Target, the Co2+/Mg2+ efflux protein ApaG from Flavobacteriaceae: MTEATTQGIKISVNTVFCGVQERNQQKHYLYDYYISIENLSPYTVQLFSRHWEIYDSLNHTEIVEGEGVIGIQPILKSGEKHAYKSHCILLSNCGSMKGYYTMLNLDDKKTFRVAVPSFQLQTKSIMN

Starting antibody Fv, numbered sequentially along each chain: VH: QVQLQESGPGLVKPSETLSLTCTVSGFSVSRRSGHWVRQAPGKGLEWLGVIVMSGITEYNTPFTSRLTISVDTSKNQFSLKLSSVTAADTAVYYCARGLNDYFDHWGQGTLVTVSS VL: EIVLTQSPDFQSVTPKEKVTITCRASQSISNSLHWYQQKPDQSPKLLIKHATILASGIPSRFSGSGSGTDFTLTINSLEAEDAATYYCQQLYKFPLTFGQGTKLEIK

This is the structural model for those sequences.
């Protein structure tokens, strides 16, 4: 659904509402998000780290940082793709995520940031 | 609860190899980059190198011929070997856990003296 | 290699005063600049990440600003426990580098 390209790196995000669970008298809204990362640049790049800002209407904004994605730091040659699924749990039925990946250009050893476009985490689809 | 602890000999003879180990707890060495930083007495911080999750290493330019950083996932440790040491290598050596492009946790440091 | 130059090298300061420390990068590093505090006989501790974001557990009297080449660490109303050496650090590009350090002492 949501896409953005930064310095030849295309990020695509789709989300799925997975359900509600109650724990300690508090509802938890479960979402999957599917990310596709495509290297449209002429360079070989490596995903180094991720930075997420998670907005939840019933919780404080949370910053989550980590190295790699799902336990690996994928290396993408020109034209290659990497896709993965991860999860987010909110206290509300309405929230969002945005962030960036820090990439390393393996040709010149320079880091650069690739924006992940803001995407909604909602119990139903909303058309603009 | 994240901890890093340096260990190894405090005294090394000139021309020999300095060998240090960083033992970590509260996280897996396979999940985060591990860095080595040193500080000569009365001086500033000097980055030595890193080993990242994939096992790729990057070393600071003056050390590329003398430095090896390695990881042992079964012991939850990463290590430094610096060959052909001189008195100029006398310093406190720190290990540190990387996150993005900064360090979120440091070991307490261990003094290594190079002396005959 | 990206050189980080801090100013001043040393400053003697009175408690409750505002203190400003600068870090200048030899080329633009966006906001990939981080600050550490090192007290005597201790390991460094992260103060500020990404130029402006306060690390967890750091008092609000600390703040950071800047982007590109010019960065500032500010201590509003200095406390005696803030006597330490402060370092800026980048990893915009390998190799990772630190500034030369700024030592703060209490009068």
């Amino acid at each position: 659904m949501t896409e953005a390209t930064t310095q030849g790196i295309k990020i695509s995000v789709n989300t799925v509402f997975c359900g509600v669970q109650e724990r300690n008298q508090q509802k938890h809204y479960l979402y999957d998000y599917y990310i596709s990362i495509e290297n449209l640049s002429p360079y070989t790049v490596q995903l180094f780290s991720r930075h997420w800002e998670i907005y939840d209407s019933l919780n404080h904004t949370e910053i989550v940082e980590g190295e790699g994605v799902i336990g690996i730091q994928p290396i993408l040659k020109s034209g290659e793709k990497h896709a993965y699924k991860s999860h987010c749990i909110l206290l509300s039925n309405c929230g969002s995520m945005k962030g960036y990946y820090t990439m390393l250009n393996l040709d010149d050893k320079k880091t650069f940031r690739v924006a992940v476009p803001s995407f909604q985490l909602q119990t139903k689809s909303i058309m603009n | 609860q994240v901890q890093l602890q340096e260990s190894g000999p405090g005294l090394v003879k000139p021309s020999e190899t300095l060998s240090l180990t960083c033992t970590v707890s509260g996280f897996s060495v396979s999940r985060r980059s591990g860095h080595w930083v040193r500080q000569a007495p009365g001086k500033g911080l000097e980055w030595l190198g890193v080993i990242v999750m994939s096992g790729i290493t990057e070393y600071n330019t003056p050390f590329t011929s003398r430095l090896t950083i390695s990881v042992d996932t079964s012991k939850n440790q990463f290590s430094l070997k610096l060959s052909s040491v001189t008195a100029a290598d006398t310093a406190v050596y720190y290990c540190a856990r990387g996150l993005n492009d900064y360090f979120d946790h440091w070991g307490q440091g261990t003094l290594v003296t190079v002396s005959s | 290699e990206i050189v980080l130059t801090q100013s001043p090298d040393f400053q003697s300061v009175t408690p409750k005063e505002k203190v400003t420390i600068t870090c200048r990068a030899s080329q633009s590093i966006s906001n990939s600049l981080h600050w550490y505090q090192q007290k005597p006989d201790q390991s460094p501790k992260l103060l500020i990440k990404h130029a402006t974001i306060l690390a967890s557990g750091i008092p609000s009297r600390f703040s950071g600003s800047g982007s590109g080449t010019d960065f500032t660490l500010t201590i509003n109303s200095l406390e005696a426990e803030d006597a330490a050496t402060y370092y800026c650090q980048q990893l915009y590009k390998f190799p990772l580098t630190f500034g030369q350090g700024t030592k703060l002492e209490i009068k």

All structures and outcomes reported here are computed predictions, plausible but unverified by measurement.

## Heavy-chain G98S

The predicted binding outlook for heavy-chain G98S was neutral. In CDR-H3, Gly98 had only grazed target Glu67, whereas serine hydrogen-bonded to it, and light-chain Phe94 gained contact with target Phe48. These additions brought no evident benefit, so the starting Fv remained the working design.

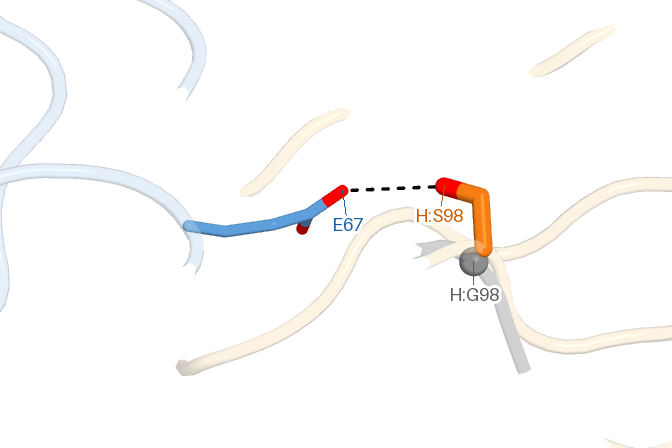
Heavy-chain G98S beside target Glu67, with the old side chain gray, the new one orange and target residues blue. These views use one predicted model apiece and draw its polar contacts as dashes; the discussion ignores those that don't recur across predictions.

## Heavy-chain L99I, light-chain Y92E

For heavy-chain L99I/light-chain Y92E, the model expected binding to fall. Leu99 in CDR-H3 had rested against target Glu65 and Gly66, while Tyr92 in CDR-L3 had contacted target Lys110 and bonded through its backbone to target Thr111. The mutant could not be placed reliably and was dropped, with neither mutation's effect isolated.

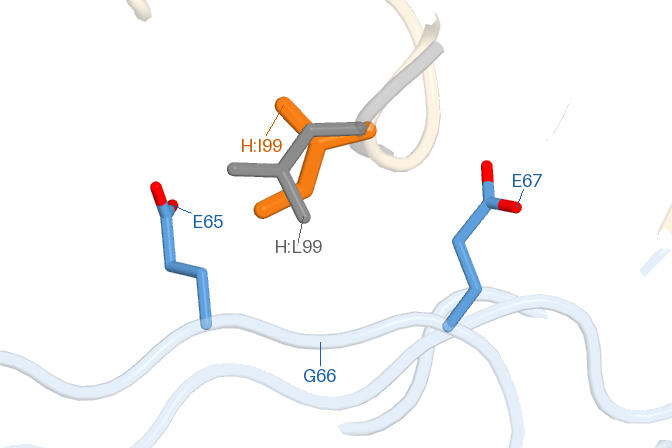
Heavy-chain L99I with target Glu65, Gly66 and Glu67.

## Heavy-chain M53Q

Judged against the working design, the heavy-chain M53Q mutant's predicted hold was looser. Met53 in CDR-H2 had lain across target Glu67, Gly71, Ile72 and Gln73. The mutant's pose was uncertain, but a polar amide probably suited this surface less than a flexible, nonpolar side chain. Methionine was retained.

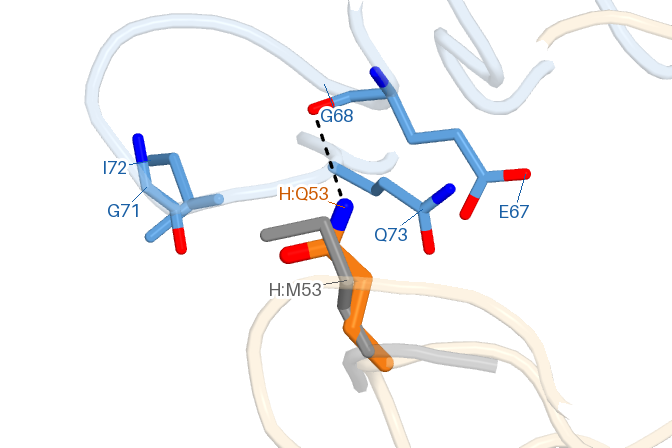
Heavy-chain M53Q with target Glu67, Gly71, Ile72 and Gln73.

## Light-chain H50Q/F94D

Light-chain H50Q/F94D was evaluated for binding, and the computed call was strongly unfavorable. His50 in CDR-L2 had hydrogen-bonded to target Glu65 and Arg113, while Phe94 in CDR-L3 had covered target Leu104 and paired backbones with target Lys109. No dependable pose emerged, and the mutant was discarded. A charge beside that leucine was plausibly costly, although H50Q may also have contributed.

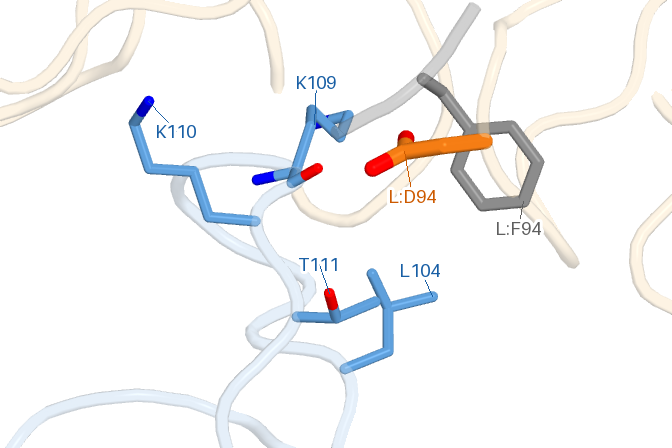
Light-chain F94D with target Leu104, Lys109, Lys110 and Thr111.

## Heavy-chain V52L/E58F

The modelled binding outlook for heavy-chain V52L/E58F was positive. In CDR-H2, Leu52 preserved valine's contact with target Phe48. Phe58 gave up glutamate's salt bridge to target Lys109 but still lay against that residue and also reached target Leu104. Broader hydrophobic contact may have outweighed the lost charge pair, though neither mutation was tested alone. Both entered the working design.

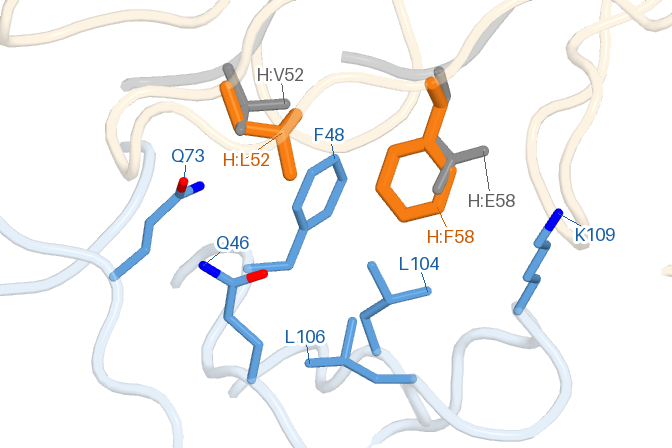
Heavy-chain V52L/E58F with target Phe48, Leu104, Leu106 and Lys109.

## Heavy-chain F58L/G98A

For heavy-chain F58L/G98A, the model expected binding to fall sharply. Phe58 had spanned target Leu104 and Lys109, and Gly98 had skimmed target Glu67. The mutant lacked a reliable pose and was set aside. Because position 98 had tolerated serine, losing the aromatic ring seemed the likelier cause, but this was not isolated.

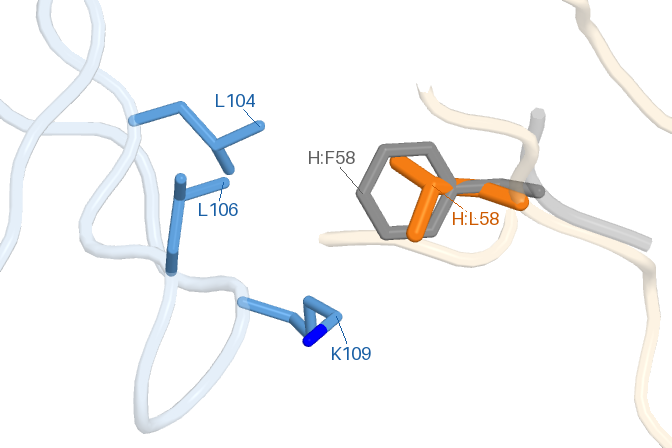
Heavy-chain F58L with target Leu104, Leu106 and Lys109.

## Light-chain Y92F

Relative to the working design, the light-chain Y92F mutant's predicted hold was neither firmer nor looser. Both residues hydrogen-bonded to target Thr111 through their backbone, suggesting that the hydroxyl was dispensable. Tyrosine stayed.

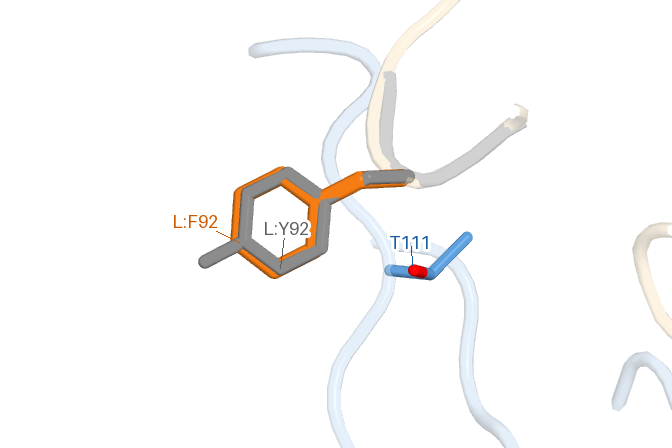
Light-chain Y92F beside target Thr111.

## Light-chain N31Q

When light-chain N31Q was assessed for binding, the prediction was favorable. Asn31 in CDR-L1 had hydrogen-bonded to target Arg113, whereas glutamine found no persistent partner on the target. Elsewhere, light-chain Leu91 gained contact with target Phe48. The local contacts did not explain the improvement, which may have been indirect. The mutation was carried forward.

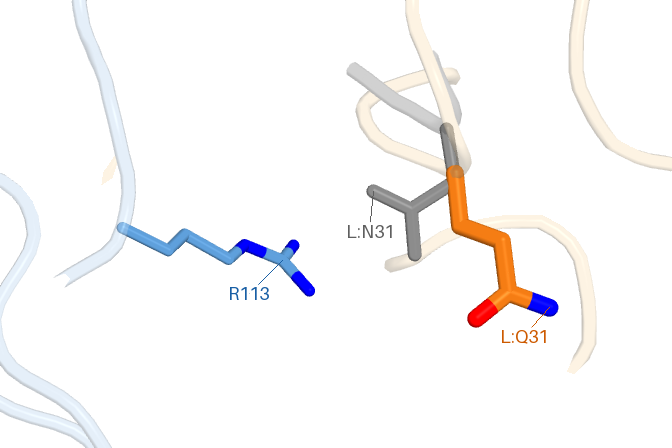
Light-chain N31Q near target Arg113.

## Heavy-chain L52I

The computed binding outlook for heavy-chain L52I was negative. Isoleucine still met target Phe48, and new contacts joined heavy-chain Ile56 to target Leu106 and light-chain Ser32 to target Arg113. However, light-chain Leu91 and Lys93 lost their respective packing against target Phe48 and Lys110, and light-chain Tyr92 lost its bond to the backbone of target Thr111. Branching nearer the backbone may have altered how the Fv sat. Leucine was kept.

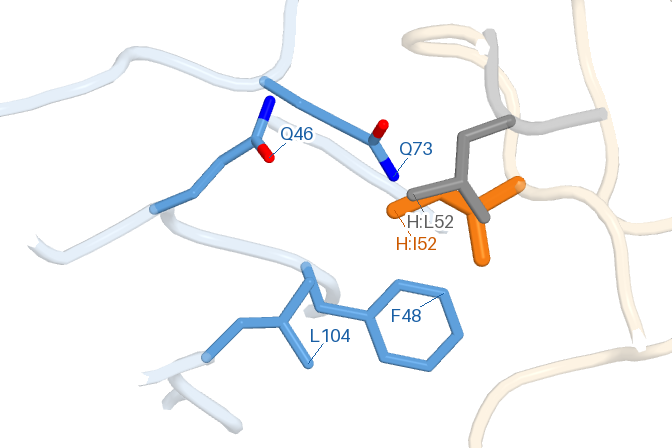
Heavy-chain L52I with target Gln46, Phe48, Gln73 and Leu104.

## Heavy-chain L52N/S54H

For heavy-chain L52N/S54H, binding was expected to drop steeply. Leu52 had leaned on target Phe48, while nearby Ser54 had hydrogen-bonded to target Gln46 and, through its backbone, Gln73. The mutant could not be positioned with confidence and was dropped. Added polarity at position 52, added bulk at 54, or both could have been responsible.

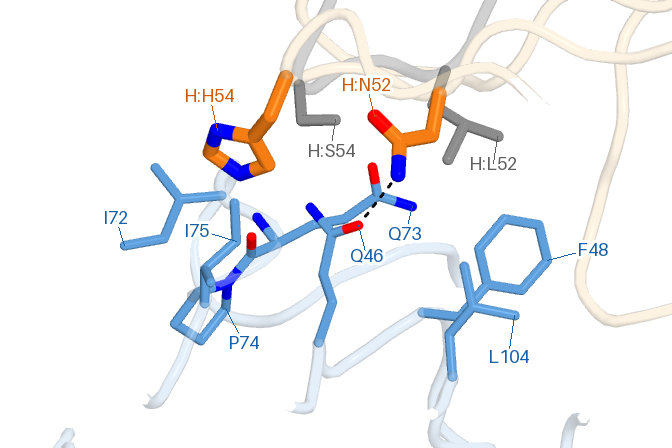
Heavy-chain L52N/S54H with target Gln46, Phe48, Gln73 and Ile75.

## Light-chain F94Y

Judged against the working design, the light-chain F94Y mutant's modelled hold was much looser. Tyrosine kept the packing with target Leu104 and the backbone bond to target Lys109, but heavy-chain Asn100 lost a hydrogen bond to target Thr102. That difference hardly explained so large an effect; the hydroxyl may have been poorly accommodated in nonpolar surroundings. Phenylalanine remained.

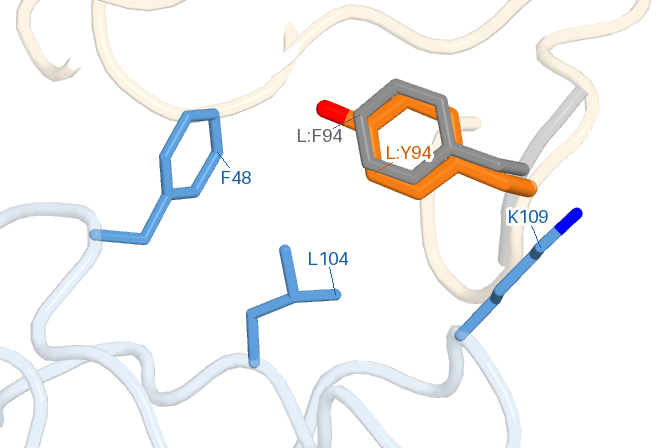
Light-chain F94Y with target Phe48, Leu104 and Lys109.

## Light-chain H50Y/F94N

Light-chain H50Y/F94N was evaluated, and its predicted effect on binding was strongly unfavorable. His50 had hydrogen-bonded to target Glu65, and Phe94 had engaged target Leu104 and Lys109. The mutant gave no trustworthy pose and was rejected. The result fitted a dislike of polarity at position 94, although a larger ring at 50 could also have mattered.

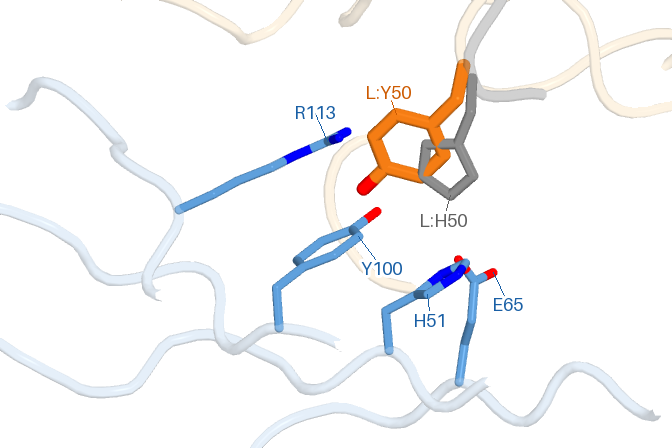
Light-chain H50Y, laid onto the earlier design's pose, with target His51, Glu65, Tyr100 and Arg113.

## Heavy-chain G98K

The predicted binding outlook for heavy-chain G98K was neutral. Unlike glycine, lysine formed a salt bridge with target Glu67 and reached target Phe48. Heavy-chain Leu99 also gained a backbone bond to that glutamate, and light-chain Phe94 met target Phe48. Meanwhile, heavy-chain Met53, Ser54 and Asn100 lost interactions with target Gly71, Gln73 and Ser49, respectively. Gains and losses apparently cancelled, and glycine stayed.

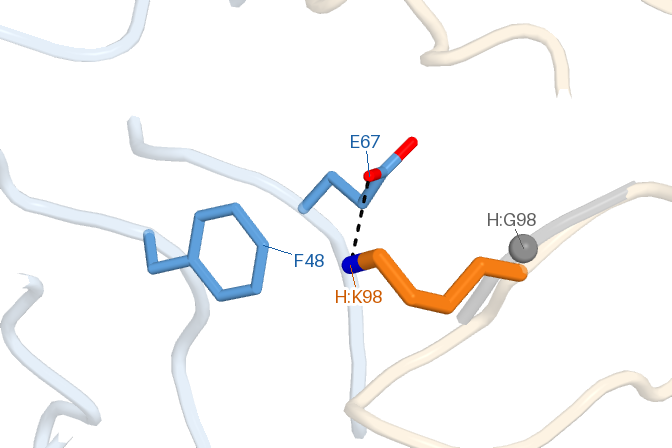
Heavy-chain G98K with target Phe48 and Glu67.

## Light-chain Y92L

For light-chain Y92L, the model expected binding to hold steady. Leucine preserved the backbone hydrogen bonding to target Thr111, implying that this position did not need an aromatic ring. The working design was unchanged.

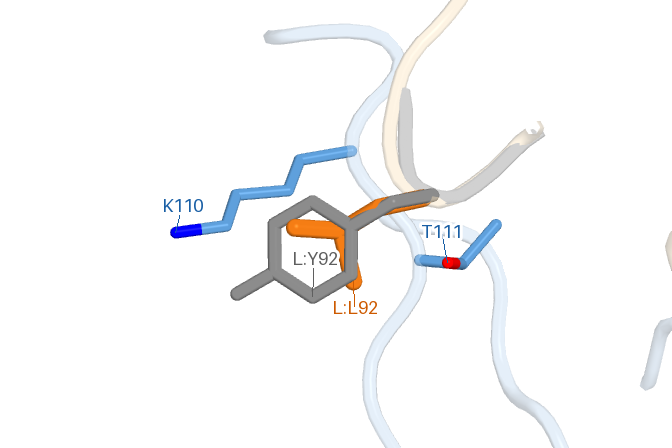
Light-chain Y92L with target Lys110 and Thr111.

## Heavy-chain S33K

Compared with the working design, the heavy-chain S33K mutant had a looser predicted hold. Ser33 in CDR-H1 had hydrogen-bonded to target Glu67 through both backbone and side chain, whereas lysine made no lasting contact. The pose shifted, and heavy-chain Ser54 and Asn100 lost their respective bonds to target Gln73 and Glu65. Despite its complementary charge, lysine was probably too long, and it was not adopted.

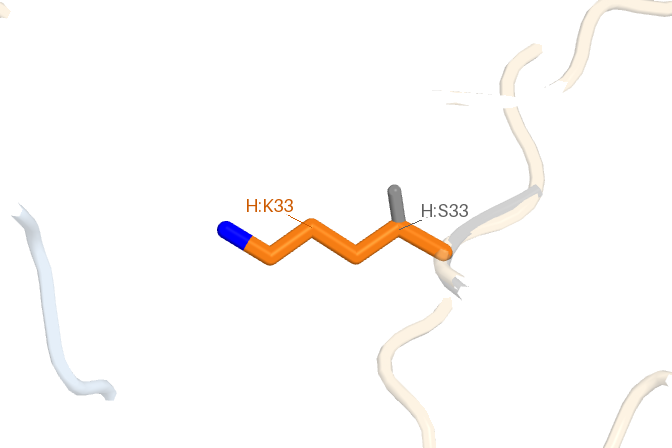
Heavy-chain S33K, with the old binder laid onto the new pose and no target residue near enough to draw.

## Heavy-chain D101T

Heavy-chain D101T was assessed for binding, and the computed call was strongly favorable. Asp101 in CDR-H3 had made no stable target contact, while threonine lightly brushed target Thr102 and Thr111. Light-chain Leu91 also gained a backbone hydrogen bond to target Thr111. These modest changes only partly explained the gain; removing an unpaired charge near the interface may have helped. The mutation joined the working design.

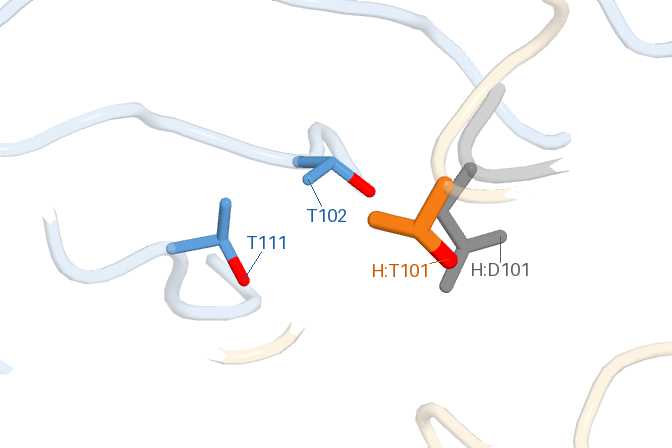
Heavy-chain D101T with target Thr102 and Thr111.

## Final design

The best design combined heavy-chain V52L/E58F/D101T with light-chain N31Q. It was predicted to bind far better than the start, through a confidently modelled interface.

Final sequence: VH: QVQLQESGPGLVKPSETLSLTCTVSGFSVSRRSGHWVRQAPGKGLEWLGVILMSGITFYNTPFTSRLTISVDTSKNQFSLKLSSVTAADTAVYYCARGLNTYFDHWGQGTLVTVSS VL: EIVLTQSPDFQSVTPKEKVTITCRASQSISQSLHWYQQKPDQSPKLLIKHATILASGIPSRFSGSGSGTDFTLTINSLEAEDAATYYCQQLYKFPLTFGQGTKLEIK

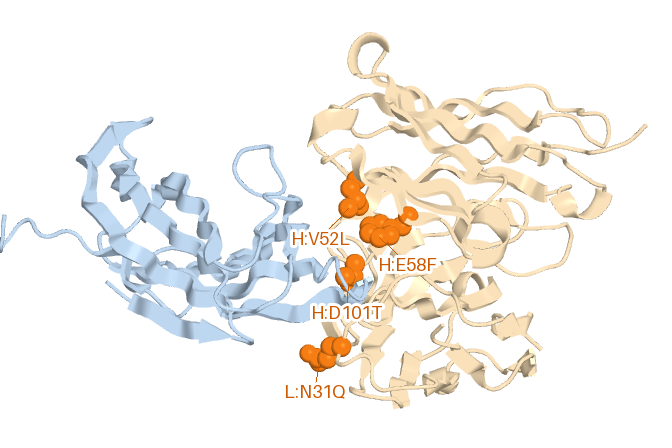
The whole final complex, with the target pale blue, the binder pale orange and side chains differing from the start as orange spheres.

## What the predictions favored

The predictions favored closely fitted nonpolar side chains over the target's Phe48, Leu104 and Leu106 patch: heavy-chain Leu52, Ile56 and Phe58, with light-chain Leu91 and Phe94. Heavy-chain Met53 covered the target loop around Ile72. Polar partners served the acidic strand, where heavy-chain Ser33 bonded to target Glu67, and heavy-chain Asn100 and Tyr102 joined light-chain Lys49 and His50 around target Glu65. Threonine was preferred to aspartate at heavy-chain 101, and glutamine to asparagine at light-chain 31.

Light-chain 92, which bonded through its backbone, accepted tyrosine, phenylalanine or leucine, and heavy-chain 98 accepted glycine, serine or lysine. The predictions argued against polarity at heavy-chain 53 or light-chain 94, isoleucine at heavy-chain 52 and a long side chain at heavy-chain 33. Replacing heavy-chain Ser54, Phe58 or Leu99, or light-chain His50, also looked risky, although that evidence came only from paired mutations.